# Mutations Across an Antibody Interface With a Toxin-Binding Domain

The target is the antitoxin Xre/MbcA/ParS-like toxin-binding domain-containing protein from *Luteibacter yeojuensis*.

Target sequence: MDMLAVLDQASRIDPDRGRVYRWYADDPIAGLGDRTAADLVRAGETSRLLALLREIEAAERSARHVRGK

Starting antibody, HC and LC, each numbered sequentially along its chain: VH: EVQLVESGGGLVQPGGSLRLSCAASGFSFGSRYMHWVRQAPGKGLEWVAGIDTNDGSTYYADSVKGRFTISADTSKNTAYLQMNSLRAEDTAVYYCARVNYLQRGLLAYWGQGTLVTVSS VL: DIQMTQSPSSLSASVGDRVTITCRASQDISNFLAWYQQKPGKAPKLLISWADSLQSGVPSRFSGSGSGTDFTLTISSLQPEDFATYYCQQYRDLPLTFGQGTKVEIK

A model of the two together, with the target as the first chain:
């Protein structure tokens, strides 16, 4: 449930499901104590992570619109 | 252990060219965004260029646009900065920096820097 | 482009003092604000991201606050090892932009 929600939200930023899954499981997130997304979900911080991913997605959409991407 | 190592700096005359390299190691997979940031002696930090390795999009500061070209070889986890038509004001330590995978500009990892000196 | 204005440019303080550095963005950057510490001869080191989230291994005397356009880095009790230059940076939009830096000197 929580893992799938995080994977789905991250996939809006990078549609490559393989890279997204490896990021979820293995990649420490700078600025969040070098924990993986999986660690944050286990710690009950899923909502915080999802909110941050939504902010990242929104910033990328805004930049692409302004720059013609 | 995560490392970024820049190379290719040196002394060059105005109008000359240099190619900088940034080799990344210790990451589970390639970075999506790679950046170059420079710092003139005694001055602050200035973003120079970035590349999105997913689609090859490149971005430049106005001060270097048309003169510098960023590129990457994702199979080698290496980014490059081709610097042409160098000017004295390009003299700086050049850092490469990597973001966290899904972030575009949070510069979580930095190399040690390579000095470029542009002088007659 | 988003301009970042840091204040002050430099300051001197004693060990144990509370130090506050401010950063203002020329437009709304939400919480896309990072703080870096740089010691002479070294690369910058990420201290705080998302305006208020400490990087792993950063002492708890460092804190960040703010959202939108006005941001603050606070060192609650300055230590000798905190002698450095501090930079804010926005990462909402490209080009990435930094404040001009604040040099902290310890007396």
């Amino acid at each position: 449930m929580d893992m799938l929600a995080v994977l789905d939200q991250a996939s809006r930023i990078d549609p490559d499901r393989g890279r997204v899954y490896r990021w979820y499981a293995d990649d420490p997130i700078a600025g969040l104590g070098d924990r993986t997304a999986a660690d944050l979900v286990r710690a009950g911080e899923t909502s915080r992570l999802l909110a941050l991913l939504r902010e990242i997605e929104a910033a990328e959409r805004s930049a692409r619109h302004v720059r013609g991407k | 252990e995560v490392q970024l190592v820049e190379s290719g700096g040196g002394l060059v005359q105005p109008g000359g060219s240099l190619r900088l390299s940034c080799a990344a190691s210790g990451f589970s997979f390639g970075s999506r965004y790679m950046h170059w940031v420079r710092q003139a002696p005694g001055k602050g930090l200035e973003w120079v260029a970035g590349i999105d390795t997913n689609d090859g999009s490149t971005y430049y500061a106005d001060s270097v646009k048309g003169r510098f070209t960023i590129s990457a070889d994702t199979s080698k986890n290496t980014a490059y900065l081709q610097m042409n038509s160098l000017r004295a004001e390009d003299t700086a330590v050049y850092y490469c920096a990597r973001v966290n995978y899904l972030q575009r500009g949070l510069l979580a990892y930095w190399g040690q820097g390579t000095l470029v000196t542009v002088s007659s | 482009d988003i301009q970042m204005t840091q204040s002050p440019s430099s300051l001197s303080a004693s060990v144990g003092d509370r130090v506050t550095i401010t950063c203002r963005a020329s437009q709304d950057i939400s919480n896309f604000l990072a703080w870096y510490q740089q010691k002479p001869g070294k690369a910058p080191k990420l201290l705080i991201s998302w305006a208020d989230s400490l990087q792993s291994g950063v002492p708890s005397r460092f804190s960040g606050s703010g959202s939108g356009t006005d941001f603050t880095l606070t060192i609650s009790s300055l230590q000798p090892e905190d002698f450095a230059t501090y930079y804010c940076q926005q990462y909402r939009d490209l080009p990435l932009t930094f404040g001009q830096g604040t040099k902290v000197e310890i007396k």

Every structure and binding effect described here is computed from models; none has been measured.

## HC CDR1 to LC CDR3

HC Ser28, in CDR1, brushes target Arg22 and Asp26. LC Ser49, in the framework, lightly touches target Ala30 and Gly31. Does the HC p.Ser28Glu, LC p.Ser49Phe variant represent an improvement in binding to the target?

No, a predicted regression, and the reference stays as it was. The candidate has no reliable modelled pose, so its new contacts can't be read. One possible reason is crowding, since Phe is far larger than Ser; the pair doesn't show which mutation matters.

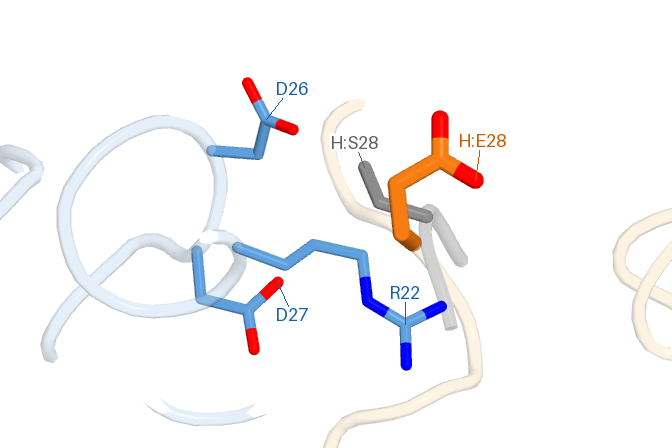
HC p.Ser28Glu beside target Arg22, Asp26 and Asp27, with the old side chain gray, the new one orange and the target's residues blue. Only one of the repeated predictions is pictured each time, with dashes for its possible hydrogen bonds; the text goes by what most predictions agree on, which may be fewer bonds.

Two HC CDR3 residues change next. Arg104 lightly contacts target Ala59, Glu60 and Ala63, while Tyr109 grazes target Pro28. Up, down, or flat: binding after HC p.Arg104Glu with HC p.Tyr109Phe?

Down, by prediction, so the reference is kept. Again the model gives no dependable placement. Glu104 would bring a negative charge towards target Glu60, and that repulsion may contribute, though the two mutations are not separated.

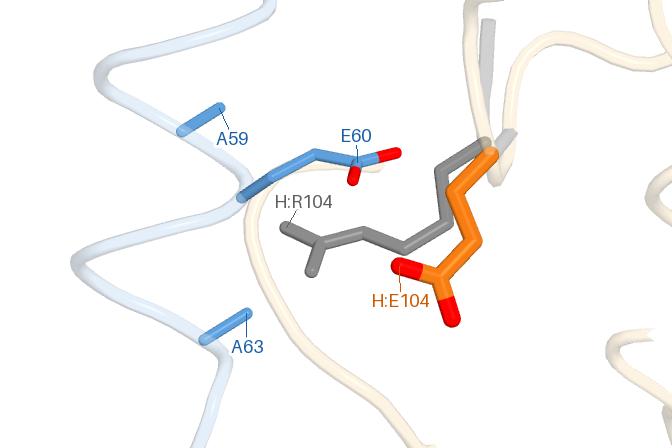
HC p.Arg104Glu near target Ala59, Glu60 and Ala63.

HC Ser57, in CDR2, only skims target Lys69. HC Tyr101, in CDR3, does much more: it hydrogen-bonds to target Asp14 and Arg19 and packs against both, as well as against Trp23. Say we engineer HC p.Ser57Gly and HC p.Tyr101Arg into the binder. Gain, loss, or no real change in binding?

Loss, the models predict, and the reference doesn't move. No trustworthy pose emerges. Arg101 gives up the aromatic ring and places a positive charge near target Arg19, a plausible cause of the drop, although Ser57Gly comes along with it.

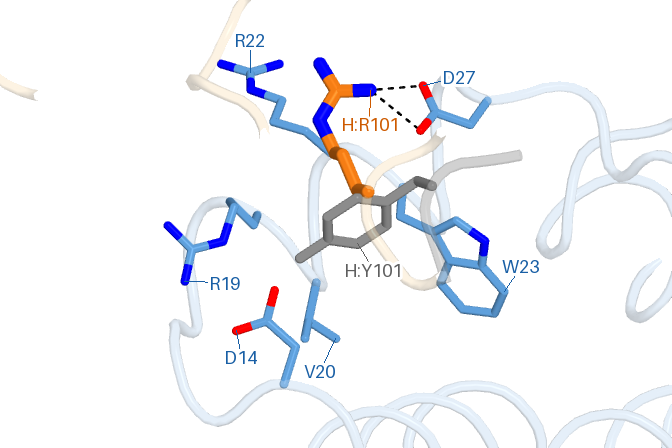
HC p.Tyr101Arg among target Asp14, Arg19, Val20, Arg22, Trp23 and Asp27.

LC Leu94 sits in CDR3 and makes slight contact with target Arg67. Does the LC p.Leu94Trp variant bind the target less well than the reference?

No, about as well, according to the prediction; the reference is retained. Trp94 lightly touches target Ala63 instead, and HC Tyr59 gains a hydrogen bond to target Arg67. The larger ring seems to find little extra surface here.

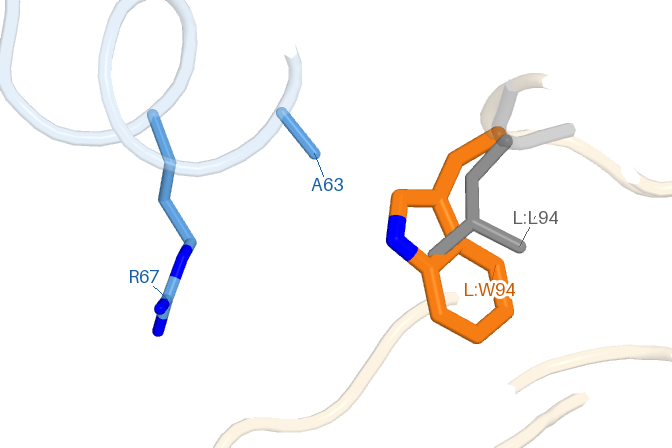
LC p.Leu94Trp near target Ala63 and Arg67.

## HC CDR2, HC CDR3 and LC CDR1

HC Tyr59, in CDR2, grazes target Lys69. HC Gln103, in CDR3, packs against target Ile56. Gain, loss or no change from HC p.Tyr59Leu plus HC p.Gln103Glu?

Gain, and a large one in the predictions: this candidate becomes the reference. Leu59 has no steady target contact. Glu103 packs on target Ile29 and Ala30 and hydrogen-bonds to the backbone of Ala30 and Gly31. LC Trp50 now packs on Gly31, and LC Ser53 replaces LC Gln55 in hydrogen-bonding to that residue's backbone. A charged side chain probably suits this exposed polar backbone, but the pair leaves the credit shared.

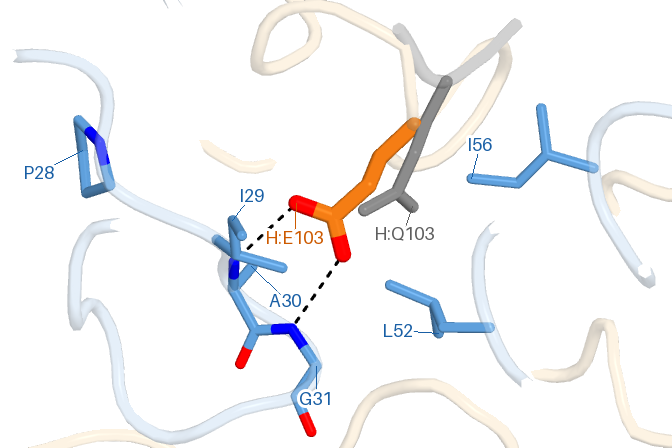
HC p.Gln103Glu facing target Pro28, Ile29, Ala30, Gly31, Leu52 and Ile56.

HC Asn54, in CDR2, lightly touches target Asp14 and Arg19. Does the HC p.Asn54Glu variant represent an improvement in binding to the target?

No, a large predicted regression; the reference stands. The pose is too uncertain to show new contacts. Repulsion between Glu54 and target Asp14 may outweigh any attraction to Arg19.

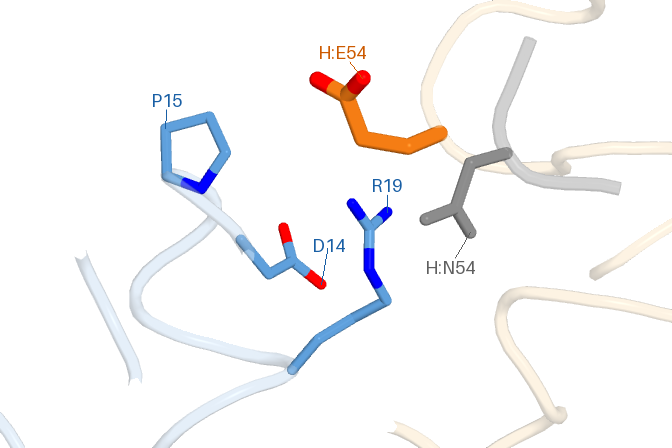
HC p.Asn54Glu near target Asp14, Pro15 and Arg19.

LC Ser30, in CDR1, hydrogen-bonds to target Glu55. Up, down, or flat: binding after LC p.Ser30Gln?

Down, in the modelled comparison, leaving the reference in place. Gln30 holds no steady target contact, and LC Phe32 stops packing on Glu55. HC Arg32 gains a hydrogen bond to the backbone of target Ile13, and LC Ser56 packs on Asp34, without making up the difference. The longer side chain may simply fit poorly beside Glu55.

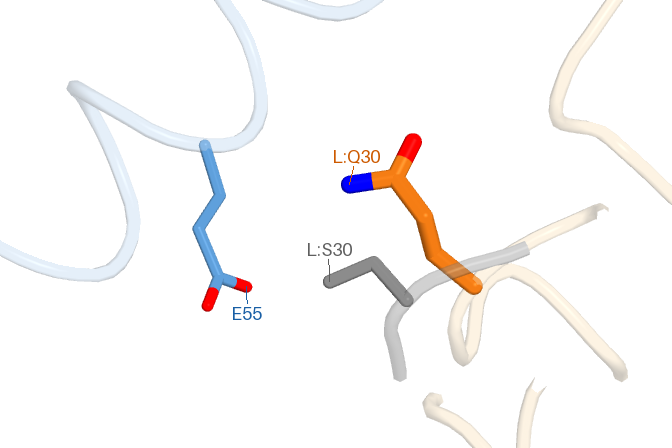
LC p.Ser30Gln beside target Glu55.

## The HC CDR3 tip and its LC neighbours

In the current reference, HC Tyr101 hydrogen-bonds to target Asp14 and packs on Asp14, Arg19 and Trp23. HC Leu106, also in CDR3, brushes target Ala30. Say we engineer HC p.Tyr101Phe and HC p.Leu106Arg into the binder. Gain, loss, or no real change in binding?

Loss, predicted to be large, so the reference holds. There is no dependable pose to inspect. Phe101 keeps a ring but lacks the hydroxyl, which may cost the polar contact; Leu106Arg could also be responsible.

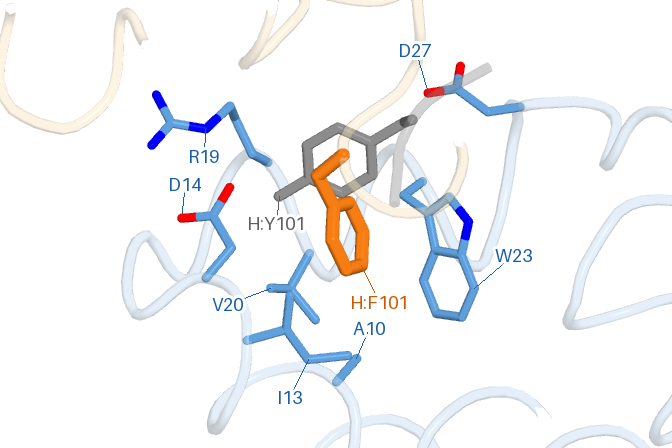
HC p.Tyr101Phe among target Ala10, Ile13, Asp14, Arg19, Val20, Trp23 and Asp27.

HC Leu102, at the CDR3 tip, packs on target Ile13 and Trp23. LC Ser56, in CDR2, lightly contacts target Gly33 and Asp34. Does the HC p.Leu102Ile, LC p.Ser56Gly variant bind the target less well than the reference?

Yes, far less well by prediction; the reference remains. Yet Ile102 still packs on Ile13 and Trp23 and adds Leu53, while Gly56 keeps a slight contact with Asp34. These contacts don't explain the size of the loss.

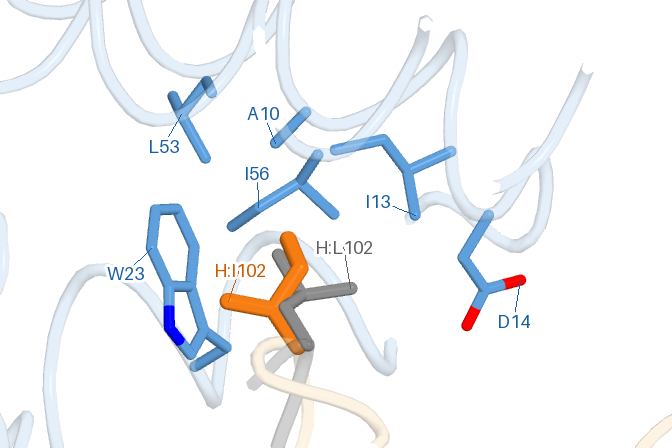
HC p.Leu102Ile near target Ala10, Ile13, Asp14, Trp23, Leu53 and Ile56.

The same HC Leu102 contacts apply here, while LC Phe32, in CDR1, packs on target Glu55 and Ala59. Gain, loss or no change from HC p.Leu102Pro plus LC p.Phe32Gly?

Loss, again large in the predictions, with the reference unchanged. The model finds no convincing pose. Both mutations shrink a nonpolar side chain, so lost packing is a likely factor, in unknown shares.

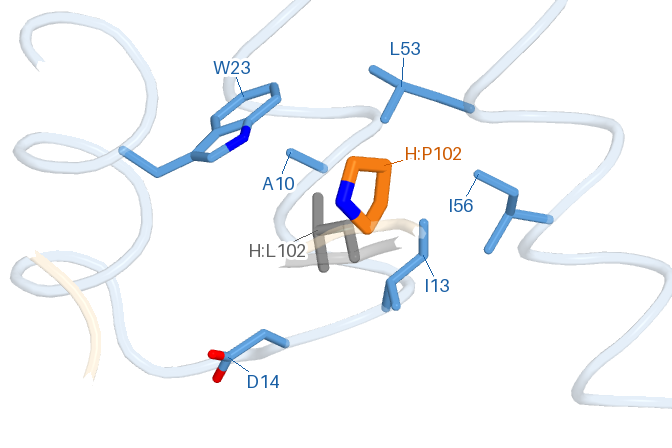
HC p.Leu102Pro near target Ala10, Ile13, Asp14, Trp23, Leu53 and Ile56.

HC Asn100, in CDR3, skims target Pro28, Ile29, Ala30 and Asp34. LC Trp50, in CDR2, packs on target Gly31, Leu52 and Ile56. Does the HC p.Asn100His, LC p.Trp50Ser variant represent an improvement in binding to the target?

No, it is predicted to be a severe regression, and the reference stays. No pose can be trusted. Small, polar Ser cannot replace Trp's broad nonpolar surface, which may explain much of this, but His100 isn't tested alone.

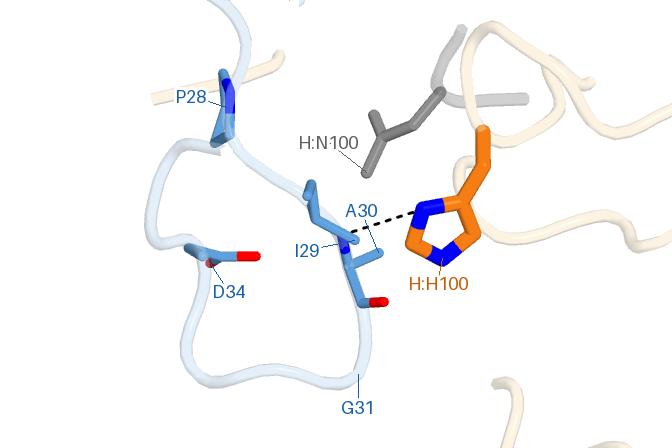
HC p.Asn100His near target Pro28, Ile29, Ala30, Gly31 and Asp34.

HC Asn100 changes again, alongside LC Ser49, which still lightly touches target Ala30 and Gly31. Up, down, or flat: binding after HC p.Asn100Val with LC p.Ser49Tyr?

Down, and far down, by prediction; the reference is kept. The pose is unreliable. As with Phe49, a bulky ring may crowd this spot, but Val100 could share the blame.

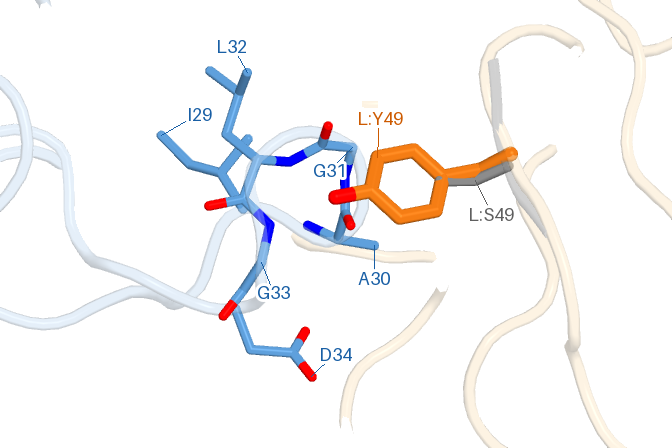
LC p.Ser49Tyr, laid onto the earlier design's pose, near target Ile29, Ala30, Gly31, Leu32, Gly33 and Asp34.

HC Leu102, packed on target Ile13 and Trp23, now changes alone. Say we engineer HC p.Leu102Phe into the binder. Gain, loss, or no real change in binding?

Gain, the models predict, and this candidate becomes the reference. Phe102 packs on target Ala10, Ile13, Asp14, Trp23 and Ile56, and HC Asn100 now packs on Pro28. The larger aromatic side chain probably covers more of this largely nonpolar patch.

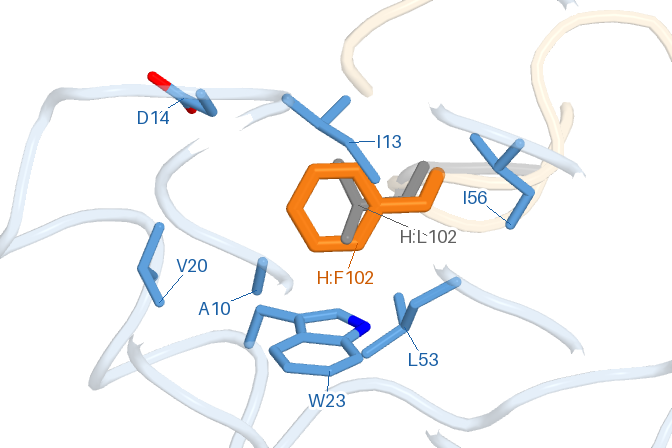
HC p.Leu102Phe among target Ala10, Ile13, Asp14, Val20, Trp23, Leu53 and Ile56.

## HC CDR1, HC CDR2 and the LC loops

HC Gly30, in CDR1, has no steady target contact. LC Asn31, in CDR1, brushes target Glu55. Does the HC p.Gly30Tyr, LC p.Asn31Thr variant bind the target less well than the reference?

No, it is predicted to bind better, and it becomes the reference. Tyr30 packs on target Arg22, while Thr31 makes no steady contact. An aromatic ring against Arg is a reasonable explanation, though the mutations aren't separated.

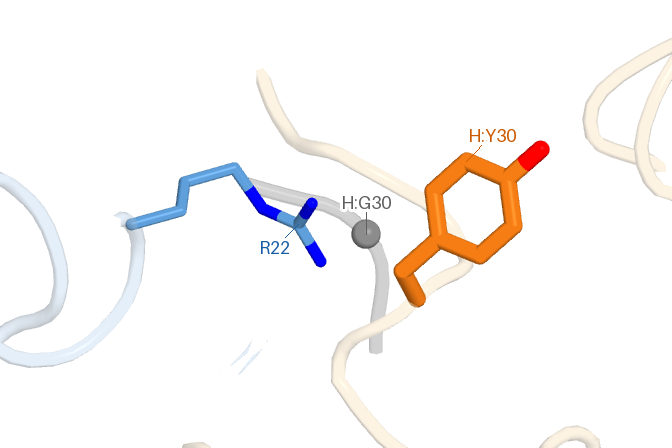
HC p.Gly30Tyr beside target Arg22.

HC Leu59, in CDR2, packs on target Gly68; LC Phe32 packs on Glu55 and Ala59. Gain, loss or no change from HC p.Leu59Tyr plus LC p.Phe32Tyr?

Loss, a large one by prediction, so the reference stays. Tyr59 only brushes target Arg67. Tyr32 keeps its packing and adds a hydrogen bond to the backbone of Glu55; HC Phe102 also gains packing on Leu53, but LC Ser56 loses its hydrogen bond to Asp34. Such mixed changes don't account for so large a drop.

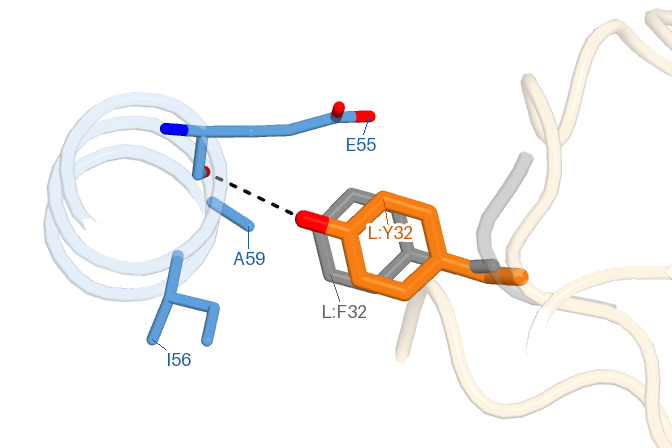
LC p.Phe32Tyr near target Glu55, Ile56 and Ala59.

HC Met34, in CDR1, has no steady target contact, and HC Asn100 packs on target Pro28. Does the HC p.Met34Asn, HC p.Asn100Thr variant represent an improvement in binding to the target?

Yes, a predicted improvement, and the new reference. Asn34 still makes no steady contact, Thr100 still packs on Pro28, and LC Ser53 loses its packing on Gly31. The contacts don't explain the gain.

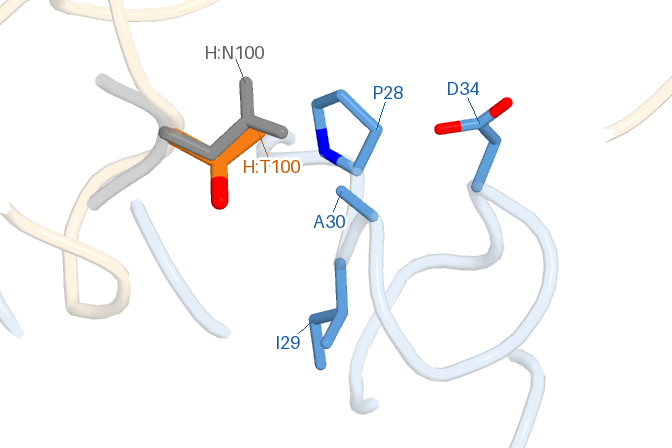
HC p.Asn100Thr near target Pro28, Ile29, Ala30 and Asp34.

HC Asn54 now packs on target Arg19, and LC Ser56 hydrogen-bonds to target Asp34. Up, down, or flat: binding after HC p.Asn54Gly with LC p.Ser56Leu?

Down, in the predictions, and the reference is retained. Neither new residue keeps a steady contact, although HC Tyr30 gains packing on Arg19 and HC Thr100 on Ala30. Losing two polar side chains is the likely cost, in unknown proportions.

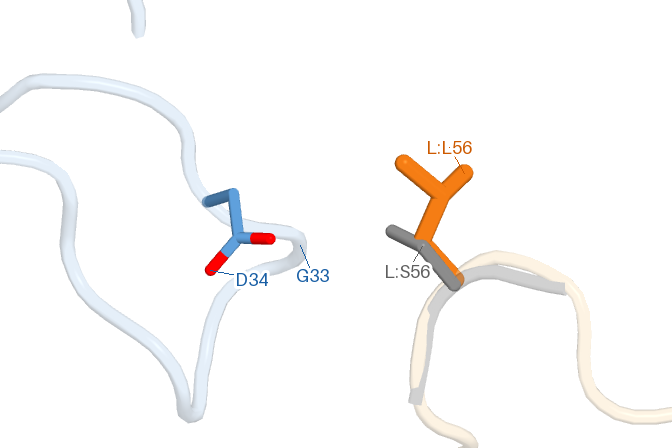
LC p.Ser56Leu near target Gly33 and Asp34.

HC Leu59 lightly touches target Arg67 in this reference. Say we engineer HC p.Leu59Trp into the binder. Gain, loss, or no real change in binding?

Gain, by prediction, and the candidate becomes the reference. The mutation acts alone, so the credit is its own, but Trp59 also only brushes Arg67. The contacts leave the reason open.

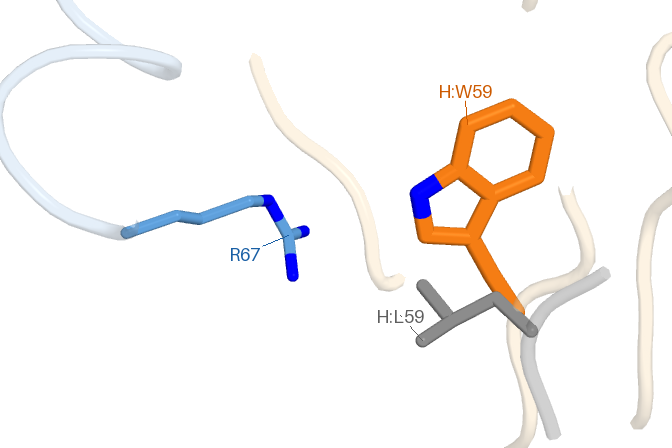
HC p.Leu59Trp beside target Arg67.

## The complete interface

This last candidate is the best overall, predicted to bind far better than the starting antibody, with a confident modelled interface. Its HC and LC: VH: EVQLVESGGGLVQPGGSLRLSCAASGFSFYSRYNHWVRQAPGKGLEWVAGIDTNDGSTWYADSVKGRFTISADTSKNTAYLQMNSLRAEDTAVYYCARVTYFERGLLAYWGQGTLVTVSS VL: DIQMTQSPSSLSASVGDRVTITCRASQDISTFLAWYQQKPGKAPKLLISWADSLQSGVPSRFSGSGSGTDFTLTISSLQPEDFATYYCQQYRDLPLTFGQGTKVEIK

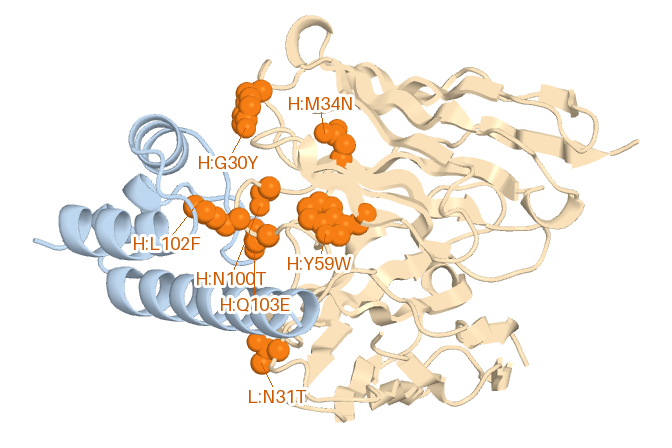
The whole final complex, target pale blue and binder pale orange, with side chains that differ from the start as orange spheres.

## What this target wants from a binder

The predictions favor an HC CDR3 tip that does three jobs. Position 101 wants Tyr, which packs on target Arg19 and Trp23 and hydrogen-bonds to Asp14 and Arg19; Arg and Phe both fare worse, each with a partner mutation. Position 102 wants a large aromatic: Phe beats Leu on its own, while Ile and Pro lose in pairs. Position 103 appears to want Glu, facing the backbone of Ala30 and Gly31.

On the LC, the models favor keeping Phe32 and Trp50 as nonpolar packing against the Glu55–Ala59 helix and Leu52, and a short, polar Ser30 beside Glu55. Around the edge, Asn54 on the HC outperforms Glu, and probably Gly. Trp59 improves on Leu, for reasons the contacts don't show. Thr100 and Tyr30 arrive in winning pairs, so their own value is uncertain.

The predictions advise against adding negative charge near target Asp14, and perhaps near Glu60. They also caution against bulky rings at LC position 49, and against trimming the nonpolar side chains that fill the centre.